# Shaping a minibinder against a bacterial DUF2442 protein

The target is a bacterial DUF2442 domain-containing protein: MFLQVTAAKYVNGYKIELSFNDGRHGIADLTDALSGPVFEPLNNESQFSDFRVDEELETIVWATGADMAPEYLYFQAFKDNKELQEQFRQWGYIHQ

The starting design is an 86-residue minibinder: MLTREEVNDLIKRKASEPDAIVRVKLRDKNGELVGAFVAPIKDENGEPVEIPEELVPDGVFIDRVRLYFPSDGNPGASYSSSYDLN

Structure prediction before any mutation:
């Protein structure tokens, strides 16, 4: 299945509630994901909360122009889900 | 529309940046989404990944390629290109 973000809602801090086209939804905590030139400006809650779901990219896009892979957001939302660990390994987000 | 060769060449040019994720959409001649390919930009041997030939049979075309480069070591961070072949 080609993963798509279908909805996104700001929670608080650096957390976003996400829905995906596989019917799952959860909260991604991106506190530790906002490093480097592209994402450092988003370490400000006003900037971080200023995003939308872009239909073309099928993921969230911030007003700064930054976006994240749907697969990465899915990993952050469900990183503790035991059934998904092999998928996360295949995507390269976790190592054995 | 992009060819498998053009996409593999783009991947090779960008593979010097570690920890990037390749995300590719596949469509048929009617424009219907028929598949996708998502993988680290380097395979387990450290070589640039190639789009599997079996994913692009006759009648299937690559519509879009996104490369998600880490921003200073964040593997999920994206760096957006304005062109599919940028």
């Amino acid at each position: 299945m080609f993963l798509q973000v279908t909805a996104a809602k700001y929670v608080n801090g650096y957390k976003i509630e996400l829905s995906f086209n596989d019917g799952r939804h959860g909260i991604a905590d991106l506190t530790d994901a906002l490093s480097g030139p592209v994402f450092e400006p988003l370490n400000n809650e006003s900037q971080f909360s200023d995003f939308r779901v872009d239909e073309e990219l099928e993921t969230i896009v911030w007003a700064t122009g930054a976006d994240m892979a749907p697969e990465y957001l899915y990993f952050q939302a469900f990183k503790d889900n035991k059934e998904l660990q092999e998928q996360f390994r295949q995507w390269g987000y976790i190592h054995q | 529309m992009l060819t498998r060769e053009e996409v593999n060449d783009l991947i090779k040019r960008k593979a010097s940046e570690p920890d990037a994720i390749v995300r590719v959409k596949l469509r048929d001649k009617n424009g219907e989404l028929v598949g996708a390919f998502v993988a680290p930009i380097k395979d387990e041997n450290g070589e640039p990944v190639e789009i599997p030939e079996e994913l692009v049979p006759d009648g299937v075309f690559i519509d879009r390629v996104r490369l998600y480069f880490p921003s200073d070591g964040n593997p999920g961070a994206s760096y957006s290109s304005s062109y599919d072949l940028n």

The site on the target consists mostly of loops, with some helix and strand. Its nonpolar residues include Phe2, Met68, Ala69, Trp91 and Tyr93, and its acidic ones include Glu56, Glu58, Asp67 and Glu71.

All structures and binding changes here are computed predictions, not laboratory measurements. Each step makes one or two substitutions in the working design, the best binder so far, and is compared with it.

## The binder's sheet and neighboring loops

What happens on changing Tyr68 to Val in the binder's third strand?

The variant is predicted to bind more weakly, so the starting design stays. A large aromatic side chain gives way to a small branched one, but neither design can be placed reliably on the target, so contacts cannot explain the difference.

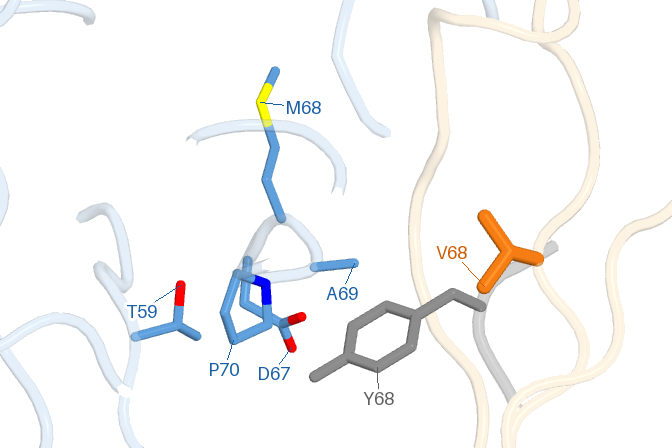
Tyr68 to Val near target Asp67, Met68 and Ala69, with the old side chain gray, the new one orange and target residues blue. Here and below, any dashes link polar atoms that lie close in one sampled model; the text counts only contacts that most of the models share.

What does Leu33 to Val do in a binder loop?

It is predicted to improve binding and enters the working design. The binder now has a credible position on the target, with Val33 against target Phe2. The shorter side chain may fit better beside that ring, though there is no reliable earlier structure for comparison.

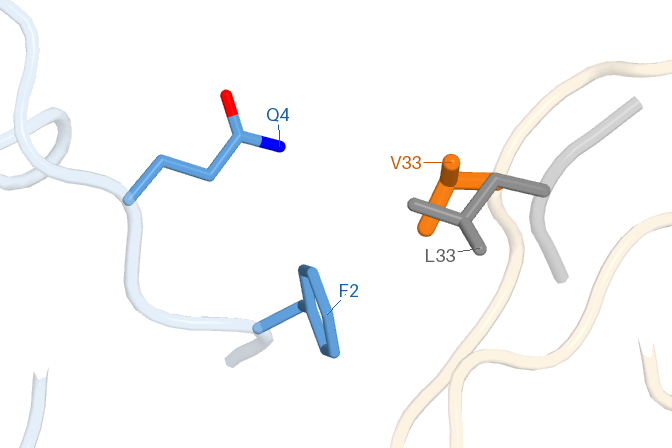
Leu33 to Val, with target Phe2 and Gln4.

How does the second strand respond to Val38 to Met?

The substitution is predicted to destabilize the complex and is dropped. The binder's Val38 rests against target Glu71 and Trp91, whereas with methionine the binder's placement becomes uncertain. A longer, more flexible chain may fit this spot poorly.

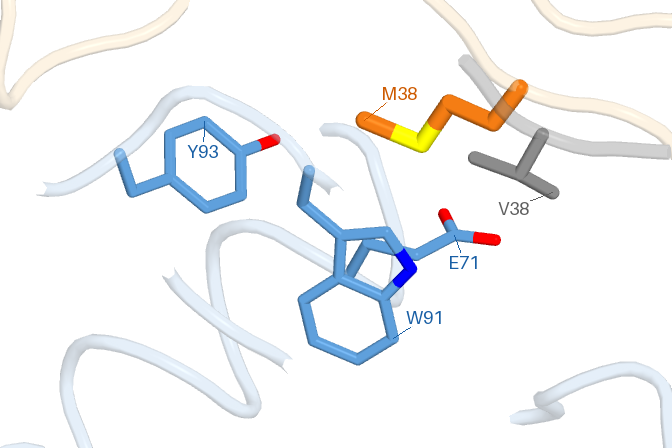
Val38 to Met, with target Glu71, Trp91 and Tyr93.

What comes of pairing Ser71 to Asp, in a loop, with Tyr79 to Ser, in the fourth strand?

Predicted binding is about the same, and the working design is unchanged. Ser71 hydrogen-bonds to the backbone of target Ser35, while Asp71 simply lies against target Ser35 and Gly36. Tyr79 leans on target Val38, which Ser79 only grazes. Elsewhere, binder Ile21 and Pro40 meet target Gly92, but binder Asp63 nears the similarly charged target Glu56. Gains and losses may cancel.

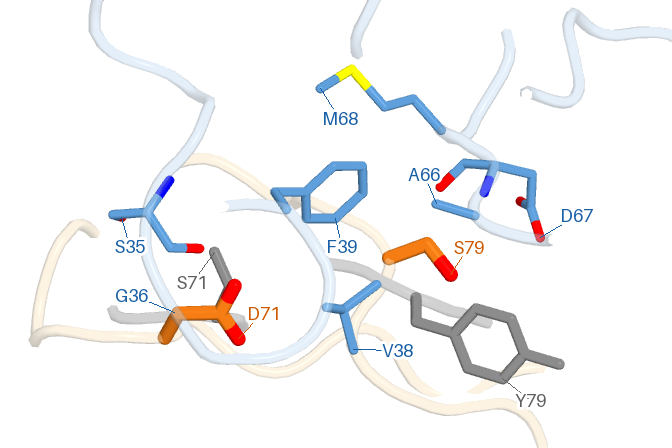
Ser71 to Asp and Tyr79 to Ser, with target Ser35, Gly36, Val38 and Phe39.

What about Arg23 to Tyr in the first strand, with Ser78 to Ile in the fourth?

This pair is predicted to impair binding severely and is discarded. Arg23 lies along target Phe2, Pro70 and Glu71, forming a salt bridge with that glutamate and a hydrogen bond to the backbone of target Leu3. Ser78 hardly reaches the target. The variant has no dependable placement, and losing the arginine is the likelier cause, although the substitutions are not tested separately.

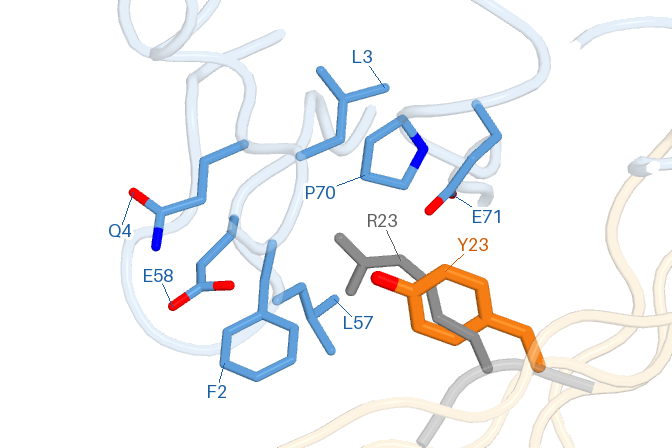
Arg23 to Tyr, with target Phe2, Leu3, Pro70 and Glu71.

How does Tyr68 to Gln fare in the third strand?

The binder is predicted to bind much more weakly, so tyrosine stays. Its ring covers target Met68 and Ala69, and with glutamine no clear binding arrangement emerges. Glutamine can form hydrogen bonds but lacks the broad surface this nonpolar patch appears to favor.

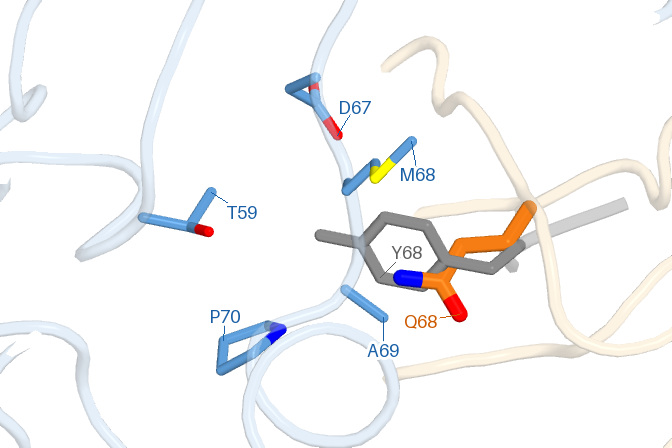
Tyr68 to Gln, with target Asp67, Met68 and Ala69.

What follows from Tyr79 to Trp and Ser80 to His, both in the fourth strand?

Binding is predicted to change little, and neither is kept. Tyr79's contact with target Val38 becomes faint with tryptophan. Ser80 hydrogen-bonds to target Asp67, whereas His80 only brushes target Pro37 and Val38. The original contacts therefore seem to contribute little.

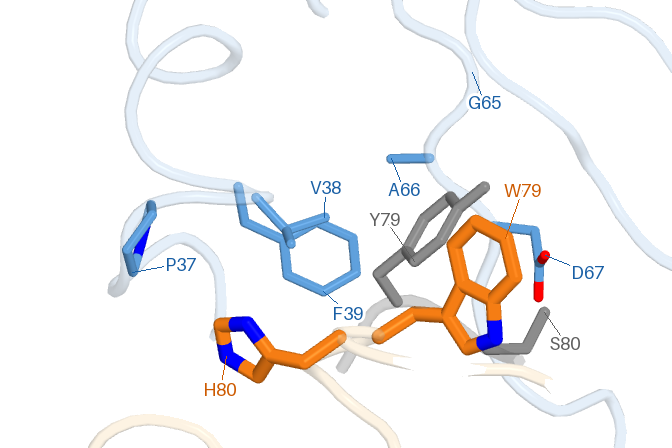
Tyr79 to Trp and Ser80 to His, with target Pro37, Val38, Phe39 and Asp67.

And Tyr68 to Val, this time together with Tyr79 to Phe?

The pair is predicted to destabilize the complex greatly and is set aside. The tyrosines touch target Met68 and Ala69, and target Val38, respectively, while the variant cannot be positioned with confidence. Because other substitutions at binder position 79 are tolerated, suspicion falls mainly on the missing ring at 68.

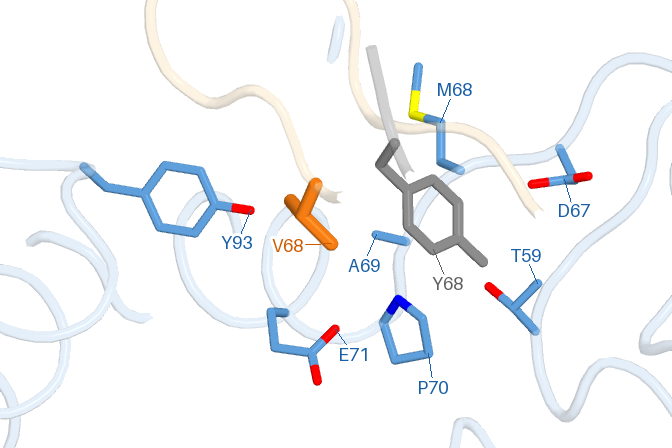
Tyr68 to Val, with target Asp67, Met68, Ala69 and Pro70.

## Around the target's Trp91 and Tyr93

What is the effect of Ile21 to Leu in the first strand?

The new design is predicted to bind much more tightly and becomes the working design. Ile21 only skims target Trp91 and Tyr93, but Leu21 settles against target Glu71 and Trp91, while binder Val38 gives up its contact with that tryptophan. Leucine is the same size as isoleucine but branches farther from the backbone, which probably puts its bulk within reach of the ring.

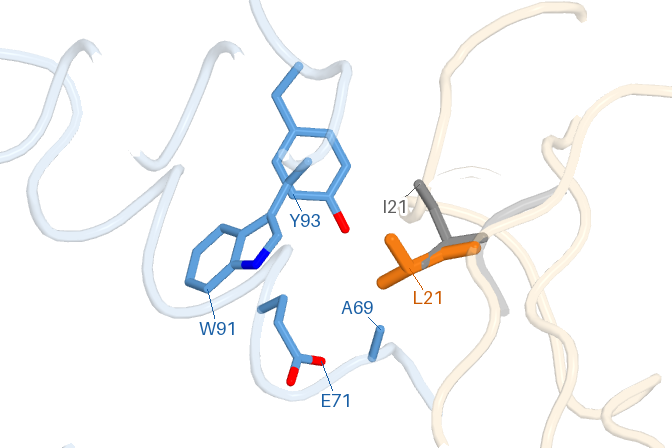
Ile21 to Leu, with target Glu71, Trp91 and Tyr93.

Where do Pro70 to Leu, in a binder loop, and Ser78 to Tyr, in the fourth strand, lead?

Together they are predicted to stabilize the complex, and both are carried forward. Leu70 reaches target Tyr93, where the proline has no lasting contact, and Tyr78 loses even serine's faint contacts. The binder also shifts: its Lys25 and Gly73 hydrogen-bond to the backbones of target Glu56 and Ser35, respectively, and its Pro75 meets target Ala33. The gain could come from the added nonpolar contact, the repositioning or both.

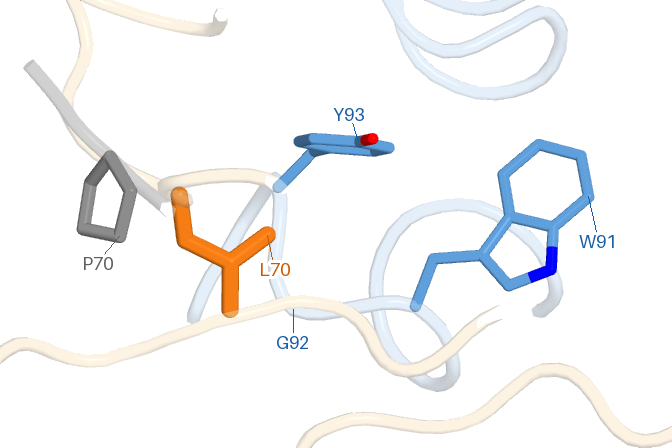
Pro70 to Leu, with target Trp91, Gly92 and Tyr93.

What does Val38 to Glu do in the second strand?

It is predicted to impair binding, and valine remains. Both side chains touch target Glu71, but glutamate brings a negative charge next to it. That repulsion may outweigh a new hydrogen bond to target Trp91 and contact with target Phe2. Binder Arg27 gains a salt bridge with target Glu56, but binder Pro40, Gly73 and Pro75 all lose contacts.

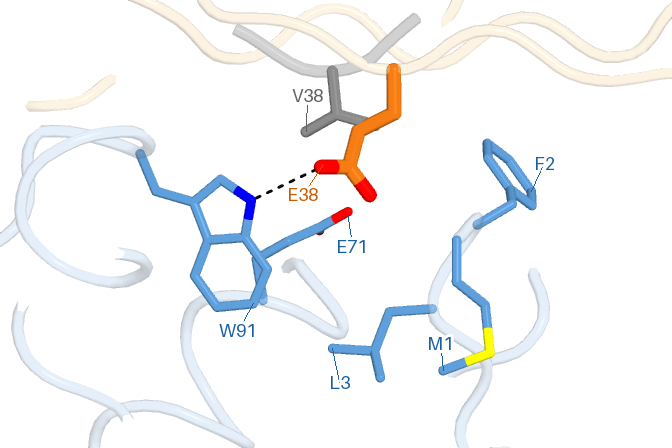
Val38 to Glu, with target Phe2, Glu71 and Trp91.

How do Pro40 to Gln in the second strand and Arg64 to Phe in the third turn out?

This variant is predicted to bind far more weakly and is not kept. Pro40 sits against target Gln90 and Trp91; glutamine keeps the tryptophan contact and hydrogen-bonds to the target's Gln90 backbone. Phe64 still touches target Leu57 but cannot make arginine's salt bridge with target Glu56. The binder moves, and its Gly73 loses the bond to target Ser35. The lost charge plausibly matters, though either substitution could contribute.

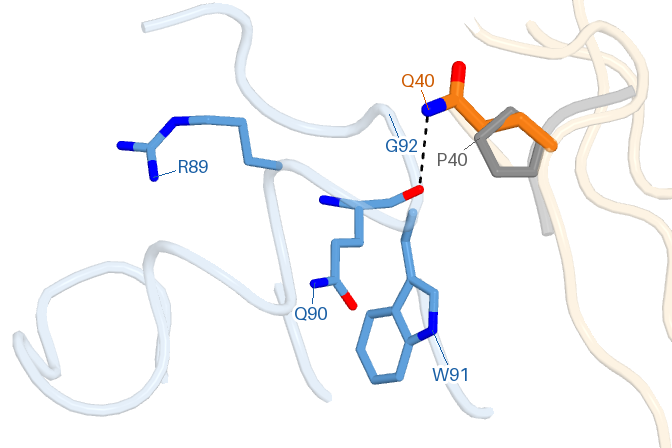
Pro40 to Gln, with target Gln90, Trp91 and Gly92.

## The target's Ser35 loop, acidic residues and nearby rings

What happens with Ser71 to Asp and Asp72 to Pro, neighbors in a binder loop?

They are predicted to improve binding, and both join the working design. Their own contacts do not explain why: position 71 makes no persistent contact either way, and position 72 keeps its backbone hydrogen bond to target Tyr72. Elsewhere, binder Asn74 meets target Ser35, and binder Arg27 forms a salt bridge with target Glu56. Proline may stiffen the loop in a useful shape, but its effect is not isolated.

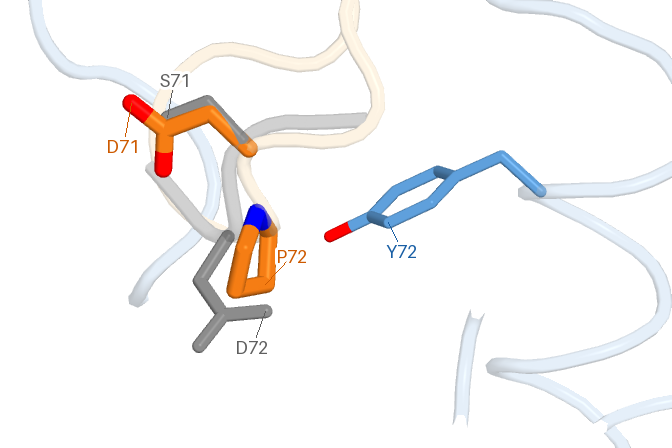
Ser71 to Asp and Asp72 to Pro, with target Tyr72.

What about Arg64 to His in the third strand, with Asn74 to Ile in the loop?

The combination is predicted to destabilize the complex markedly and is dropped. Arg64 now lies along target Leu57, hydrogen-bonds to the backbone of target Glu56 and forms a salt bridge with target Glu58. The shorter, mostly neutral histidine merely touches that Glu56. Ile74 retains little of asparagine's contact with target Ser35, and binder Gly73 loses a backbone bond to target Leu34. Both regions may share in the loss.

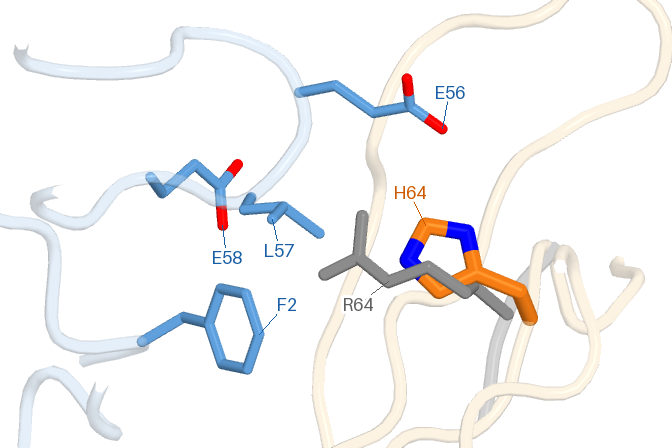
Arg64 to His, with target Glu56, Leu57 and Glu58.

What does Arg64 to Val do on its own?

The binder is predicted to bind more weakly, so arginine stays. Valine suits a strand, but it replaces none of arginine's interactions with target Glu56, Leu57 and Glu58. This single substitution suggests that reach and positive charge matter here.

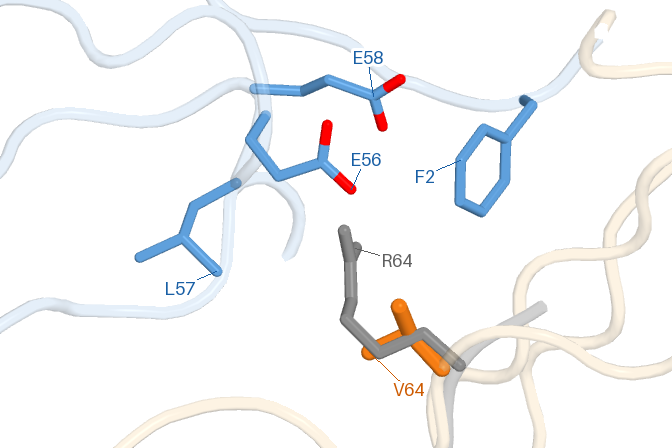
Arg64 to Val, with target Glu56, Leu57 and Glu58.

How does the design respond to Leu21 to Val in the first strand and Ala36 to Met in the second?

The pair is predicted to impair binding greatly, and neither is retained. Leucine's close fit with target Glu71 and Trp91 becomes a glancing approach to target Trp91 and Tyr93, much as with isoleucine. Met36, like alanine, touches target Phe2, but the binder shifts. Its Val33 meets that ring, its Arg23 and Lys25 leave it, and Lys25 loses a salt bridge with target Glu56. Too little reach at 21 and too much bulk at 36 are both possible causes.

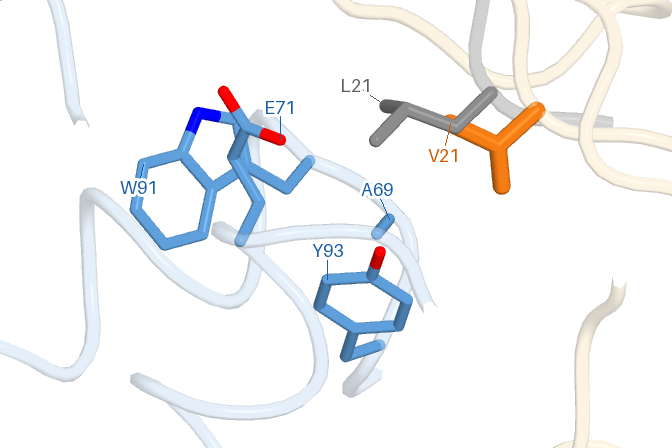
Leu21 to Val, with target Glu71, Trp91 and Tyr93.

What results from Arg64 to Tyr and Tyr68 to His, both in the third strand?

They are predicted to destabilize the complex and are left out. Tyr64 touches target Phe2 and bonds to the backbone of target Leu57, but forfeits the salt bridge with target Glu58. His68 still covers target Met68 and Ala69, trading a hydrogen bond with target Asp67 for one with the alanine's backbone. Binder Arg23 and Lys25 also lose salt bridges, so poorer charge pairing may be responsible.

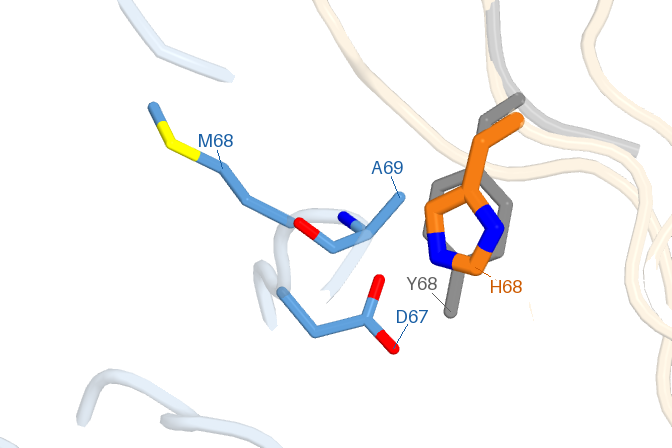
Tyr68 to His, with target Asp67, Met68 and Ala69.

What do Arg23 to Ile in the first strand and Asn74 to Asp in the loop bring?

The variant is predicted to bind much more weakly and is discarded. Of arginine's network, which now includes salt bridges with target Glu58 and Glu71, isoleucine keeps only a nonpolar contact with the latter. Asp74 sits more loosely by target Ser35 than asparagine does. The binder moves, and its Lys25 and Arg27 lose their salt bridges with target Glu56. Both substitutions make the binder more negative, which probably suits this acidic surface poorly.

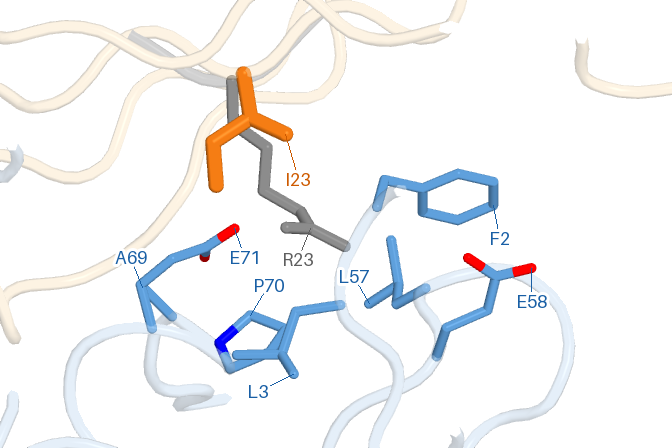
Arg23 to Ile, with target Phe2, Leu3, Glu58 and Glu71.

## The whole interface

The best design overall is: MLTREEVNDLIKRKASEPDALVRVKLRDKNGEVVGAFVAPIKDENGEPVEIPEELVPDGVFIDRVRLYFLDPGNPGAYYSSSYDLN

It carries Ile21 to Leu, Leu33 to Val, Pro70 to Leu, Ser71 to Asp, Asp72 to Pro and Ser78 to Tyr. It is predicted to bind far more tightly than the starting design, with a confidently modelled interface.

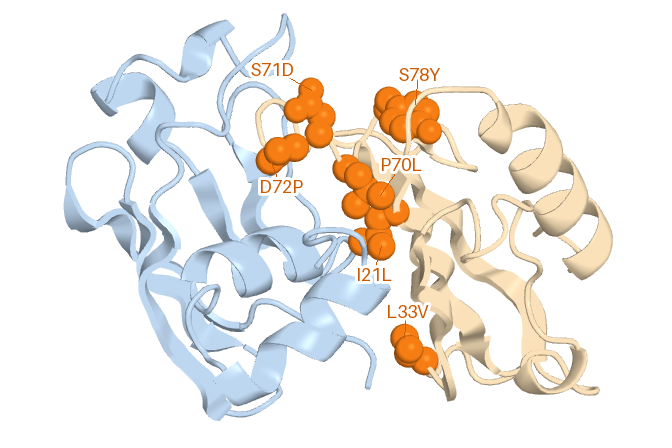
The final complex, with the target pale blue, the binder pale orange and side chains that differ from the start as orange spheres.

The predictions favor long, positive side chains facing the target's acids. Binder Arg23, Lys25, Arg27, Arg64 and Arg66 form a network with target Glu56, Glu58, Asp67 and Glu71, though only position 64 is tested alone. Beside them, the favored binder has leucine at 21 to reach target Trp91, compact valine at 38 by target Phe2 and Glu71, and tyrosine at 68 over target Met68 and Ala69. Valine is favored over leucine at 33, although it makes no steady contact in the final complex.

The binder's loop from Leu70 to Pro75 adds nonpolar contacts and backbone hydrogen bonds, notably from Gly73 to target Leu34 and Ser35, but its substitutions are supported only in pairs. The predictions argue against removing the arginines at 23 or 64, losing the ring at 68, branching close to the backbone at 21, and placing a longer or acidic side chain at 38.